The target is a DUF6683 family protein from Halomonas desiderata: MASQFDELLRYNQMDPTDLADALTAYTVVMWLVANDRLDGQSDPARLKAVSEQIGPQFRAAPELRSLSPEQRAAEYERVAAMSLYGIAAYTAFEQKGDRSAKAELQAAAQESMQRVGWDLAALDITHRGFKPRR

The starting binder is a nanobody, numbered sequentially along its chain: QVQLQESGGGSVQPGGSLTLSCAASGYTDNIIVMGWFRQAPGKENEGVAAIIVIGGDTTYADSVKGRFTISRDNAKDTVYLRMNSLKPEDTAIYYCASYNLGLEFGDIIKYWGQGTQVTVSS

The site is mostly helical. Binder Ile32 and Val33 in CDR1, with Ile52 and Ile54 in CDR2, cover the target helix around Tyr85, Ala88 and Ala92. CDR3 reaches target Tyr11 and the loop around Ser42, and places binder Phe105 among hydrophobic side chains. All complexes here are computer models, and all outcomes are predictions rather than measurements. Each mutant is built from and compared with the reference, the best design so far.

What does Tyr99Leu do in CDR3?

Result: Predicted binding is far weaker, so the reference stays. Binder Tyr99 rests against target Thr91 and Gln95. The mutant has no reliable modeled position, so the cause is uncertain.

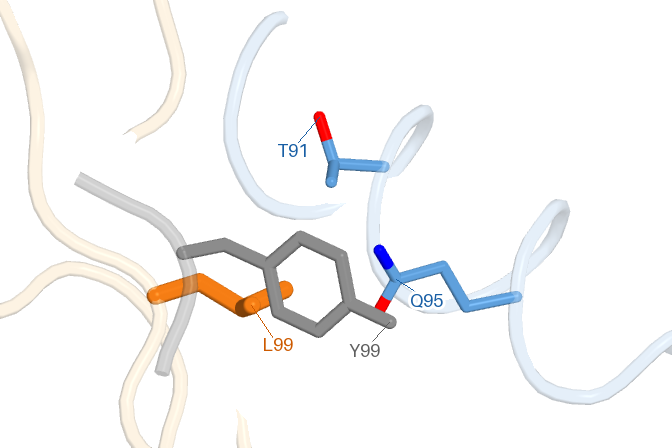
Tyr99Leu beside target Thr91 and Gln95, with the old side chain gray, the new one orange and target residues blue. Throughout, dashed lines are the polar contacts of just the one model drawn; some don't hold up in repeat predictions, and the text doesn't count them.

How does Ile52Trp + Glu104Ile, spanning CDR2 and CDR3, fare?

Result: It scores far below the reference and cannot be placed with confidence. Binder Ile52 fits against target Tyr85, Ala88, Ala89 and Ala92, where tryptophan may be too bulky. Isoleucine at 104 also cannot keep glutamate's hydrogen bond to target Tyr11. Either mutation could be responsible.

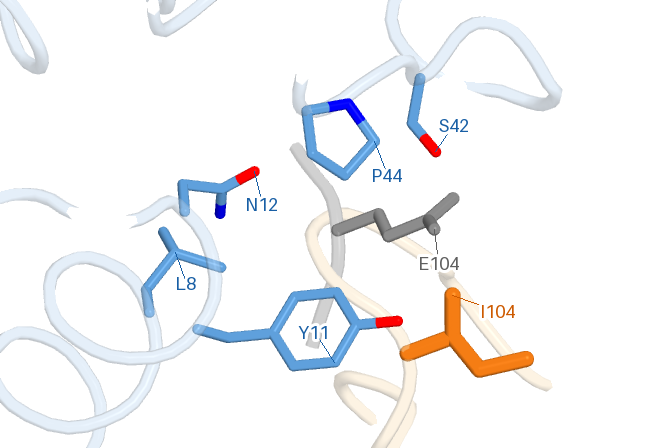
Glu104Ile, laid onto the reference pose, near target Tyr11, Ser42 and Pro44.

What follows from Asp57Ala in CDR2?

Result: The mutation is predicted to be neutral and is not kept. The hydrogen bond to target Tyr85 disappears and alanine makes no lasting contact, suggesting that this bond contributes little.

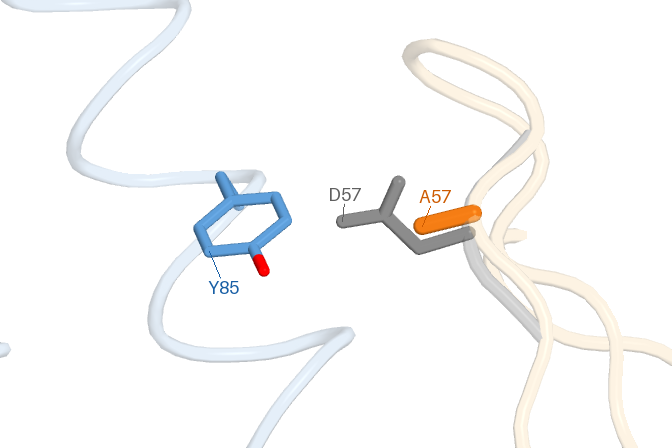
Asp57Ala beside target Tyr85.

What happens with Ile52Arg + Ile54His in CDR2?

Result: The pair is predicted to be strongly deleterious. Both isoleucines touch target Tyr85 in the reference, while the mutant yields no dependable complex. Charged or polar side chains probably suit this alanine-rich face poorly, since burying them strips away water with little compensation.

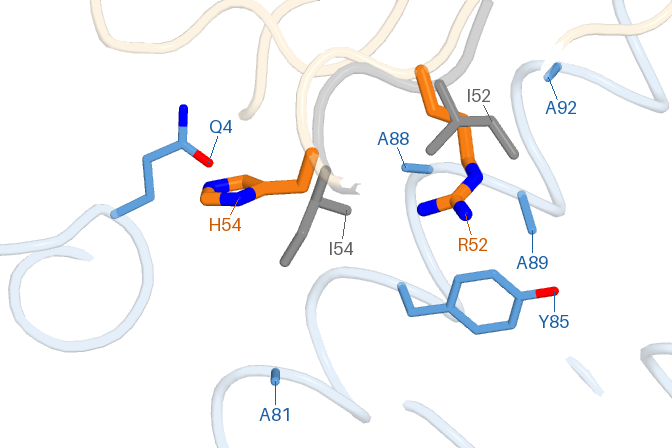
Ile52Arg + Ile54His near target Tyr85, Ala88, Ala89 and Ala92.

What is the effect of Glu104Ile + Gly106Glu in CDR3?

Result: The mutant scores about level with the reference, which stays. Binder Ile104 touches target Tyr11 without hydrogen bonding to it. Binder Glu106 trades a backbone bond to target Gly40 for contact with Leu38 and Asp39 and hydrogen bonds to Ser42. Gains and losses may cancel. Tolerance of Glu104Ile here points to Ile52Trp as the likelier cause of the earlier drop.

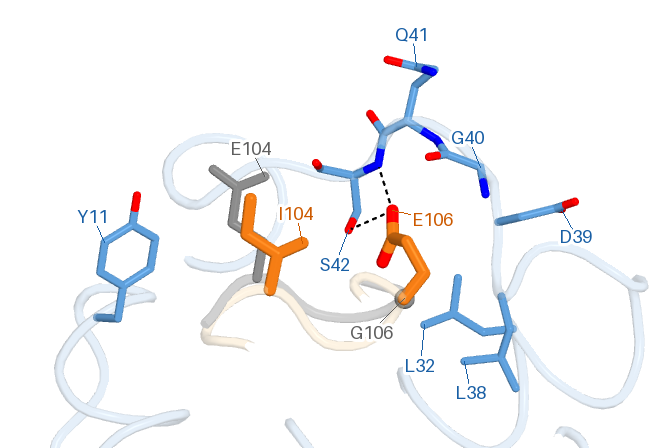
Glu104Ile + Gly106Glu near target Tyr11, Leu38, Asp39 and Ser42.

How does Leu103Tyr + Phe105Ile in CDR3 compare?

Result: Predicted binding is stronger, and this mutant becomes the reference. Binder Tyr103 keeps leucine's contact with target Tyr11 and its backbone hydrogen bond to Asn12. Binder Ile105 still meets target Leu8, Ala25 and Leu47, but no longer Asn12, Val28 or Val29, while binder Ile54 picks up target Met1. An aromatic ring may pair better with Tyr11, or isoleucine may fit the hydrophobic pocket more easily; the two effects cannot be separated.

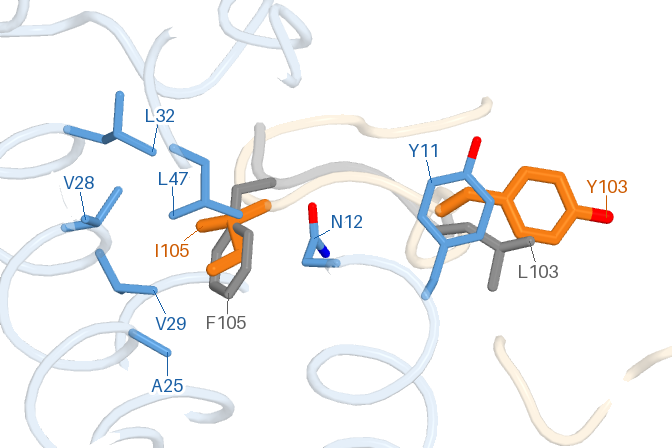
Leu103Tyr + Phe105Ile among target Tyr11, Asn12, Ala25, Val28 and Leu47.

What does Ile52Lys + Thr59Ile do in CDR2?

Result: It is far inferior by the score, and its placement is uncertain. Lysine would bring charge to the nonpolar patch around target Ala88 and Ala89. Isoleucine at 59 cannot reproduce threonine's hydrogen bond to target Asp98. Both changes may contribute.

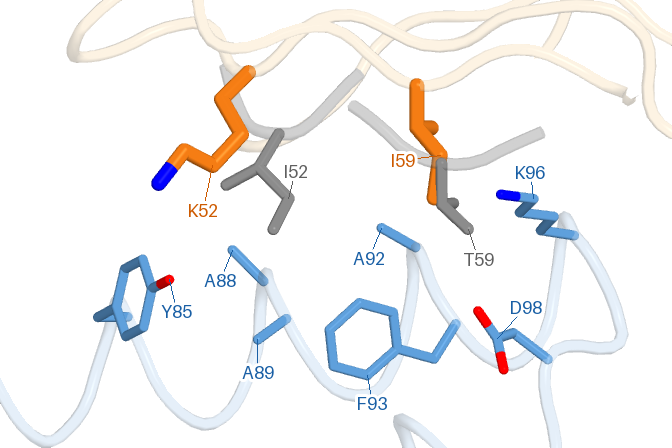
Ile52Lys + Thr59Ile near target Tyr85, Ala92, Phe93 and Asp98.

What comes of Thr59Ser + Tyr103Phe?

Result: Predicted binding is weaker, and neither mutation is kept. Binder Ser59 retains target Phe93 and hydrogen bonds to Lys96, but loses threonine's packing against Ala92 and Lys96 and its bond to Asp98. Binder Phe103 makes the same contacts as tyrosine, so the missing methyl group at 59 is the likelier cause.

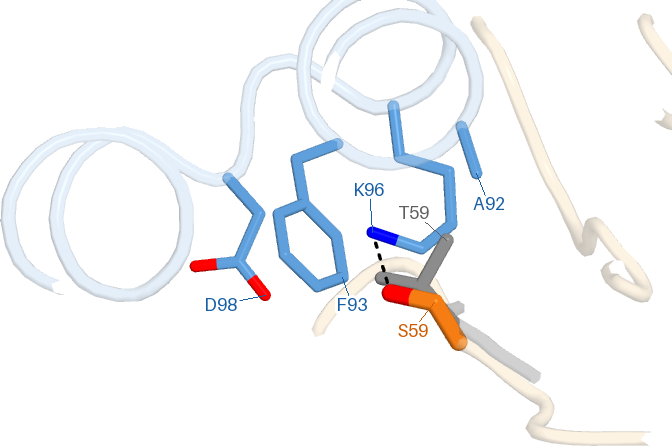
Thr59Ser beside target Ala92, Phe93, Lys96 and Asp98.

How does Asp107Arg in CDR3 fare?

Result: It is predicted to be beneficial and is carried forward. Aspartate only grazes target Gln41 and Ser42, and arginine only grazes Asp39. However, neighboring binder Ile108 now lies against Asp39 and forms a backbone hydrogen bond to it. Replacing a negative charge with a positive one plausibly helps CDR3 settle beside this acidic residue.

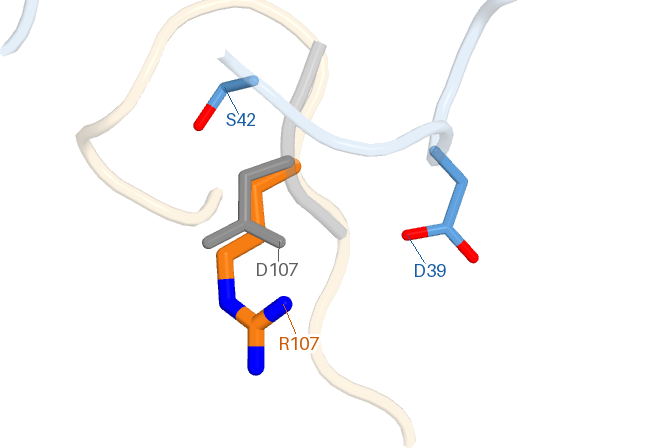
Asp107Arg near target Asp39 and Ser42.

What follows from Thr59Ser + Gly106Lys?

Result: The mutant scores far below the reference. Binder Ser59 again loses packing against target Ala92 and Lys96. Binder Lys106 reaches target Leu32 and Gly40 through Ser42, but glycine's backbone bond, now to Asp39, is lost. Binder Ile108 also leaves Asp39, and binder Ile105 leaves target Ala25, suggesting that lysine's new contacts come at its neighbors' expense.

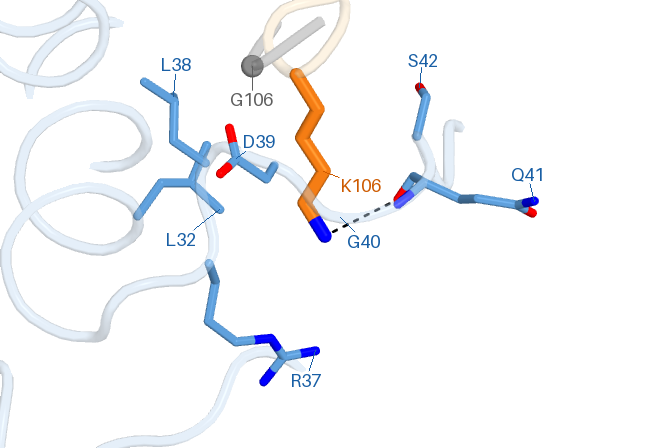
Gly106Lys beside target Leu32 and Arg37 through Ser42.

What is the effect of Leu101Pro + Gly106Val in CDR3?

Result: Predicted binding is much weaker, with no trustworthy model of the complex. In the reference, binder Leu101 touches target Ile87 and binder Gly106 bonds to the backbone of target Asp39. Proline and valine both restrict backbone geometry, so either could distort the loop.

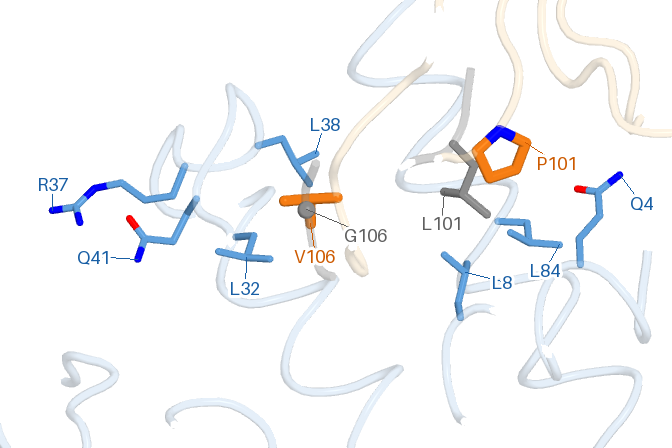
Leu101Pro + Gly106Val near target Gln4, Leu8, Leu32, Leu38 and Leu84.

What happens with Tyr103Leu + Ile105Phe, which restores the starting residues?

Result: The reversal is predicted to be deleterious, consistent with the earlier comparison. Position 103 keeps its contacts, and binder Phe105 adds target Val28, Val29 and Leu32, yet binder Ile108 loses target Asp39. The larger ring may shift the loop, so more contacts need not mean a better fit.

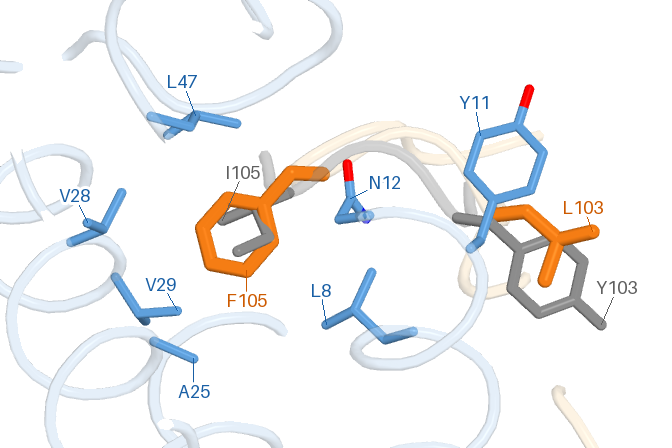
Tyr103Leu + Ile105Phe among target Leu8, Tyr11, Val28, Val29 and Leu47.

How does Tyr99Val + Ile108Val in CDR3 compare?

Result: It is superior by the score and becomes the reference. Binder Val99 keeps target Thr91 but loses Gln95, while binder Val108 leaves target Asp39 and merely brushes Ile87 and Thr91. Elsewhere, binder Ile52 gains target Phe93 and binder Val33 loses Thr91. These contacts do not readily explain the gain, or why leucine at 99 fares so differently in the starting design. Evidently neither Tyr99 nor the Asp39 contact is essential.

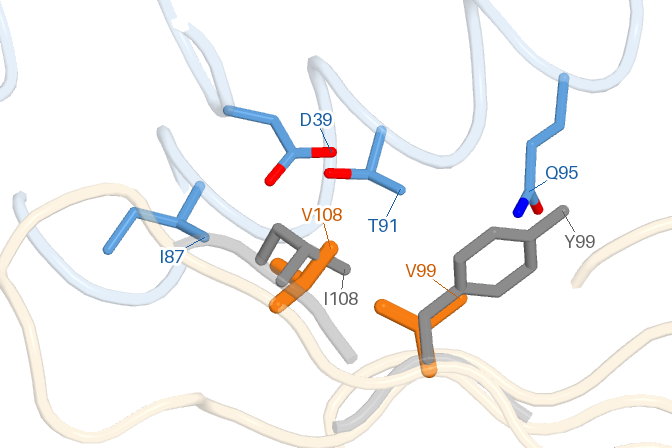
Tyr99Val + Ile108Val near target Asp39, Ile87, Thr91 and Gln95.

What does Ala50Lys do in CDR2?

Result: It scores below the reference and is dropped. Alanine touches target Lys96, whereas lysine hydrogen bonds to the backbone of target Ala92 and forms a salt bridge with Glu94, as does binder Lys110. However, binder Phe37 loses target Gln95, and binder Thr59 loses target Ala92 and Lys96. The new polar bonds apparently do not repay the disturbed packing.

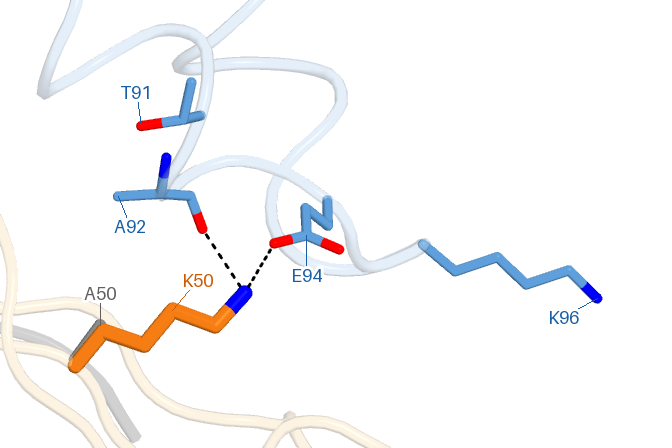
Ala50Lys beside target Thr91, Ala92, Glu94 and Lys96.

What comes of Ile52Trp + Thr59Lys in CDR2?

Result: The pair is predicted to be strongly deleterious and gives no reliable arrangement. Tryptophan may again crowd the target helix, while lysine would replace a compact threonine with a long, positive side chain near target Lys96.

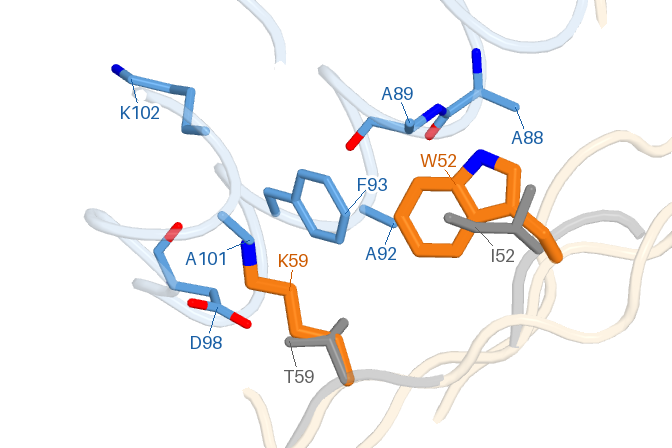
Ile52Trp + Thr59Lys, laid onto the reference pose, near target Ala89, Ala92, Phe93 and Asp98.

How does Glu104Ser + Val108Asn in CDR3 fare?

Result: Predicted binding is weaker, and the reference stays. Binder Glu104 lies against target Ser42 and hydrogen bonds to it, whereas the shorter serine hardly reaches. Binder Ile105 also loses target Asn12. Binder Asn108, like valine, only skims target Ile87 and Thr91, so position 104 seems the likelier cause.

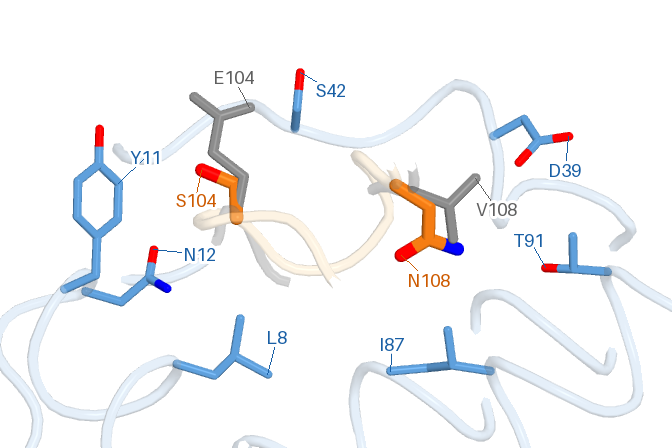
Glu104Ser + Val108Asn near target Tyr11, Ser42, Ile87 and Thr91.

The best design overall carries Tyr99Val + Leu103Tyr + Phe105Ile + Asp107Arg + Ile108Val, scores far above the start and has a confidently modeled interface: QVQLQESGGGSVQPGGSLTLSCAASGYTDNIIVMGWFRQAPGKENEGVAAIIVIGGDTTYADSVKGRFTISRDNAKDTVYLRMNSLKPEDTAIYYCASVNLGYEIGRVIKYWGQGTQVTVSS

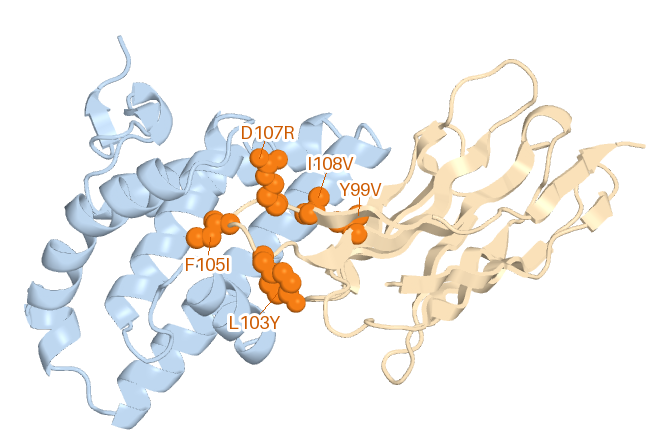
The final complex, with the target pale blue, the binder pale orange and side chains that differ from the start as orange spheres.

Against the target helix from Tyr85 to Lys96, the predictions favor compact binder side chains: nonpolar Ile52 and Ile54, small Ala50, and Thr59 with both its methyl and its hydroxyl. Binder Asp57 appears dispensable. In CDR3 they favor Tyr103 against target Tyr11 together with Ile105 in the pocket of target Leu8, Ala25 and Leu47. They also prefer arginine to aspartate at 107, near target Asp39, and valines at 99 and 108 as a pair.

The predictions argue against lysine at 50 and, in the starting design, leucine at 99. On the evidence of paired mutations only, they also disfavor bulk or charge at 52, replacing Thr59, proline at 101, serine at 104, and lysine or valine at 106, although glutamate there is tolerated alongside Ile104.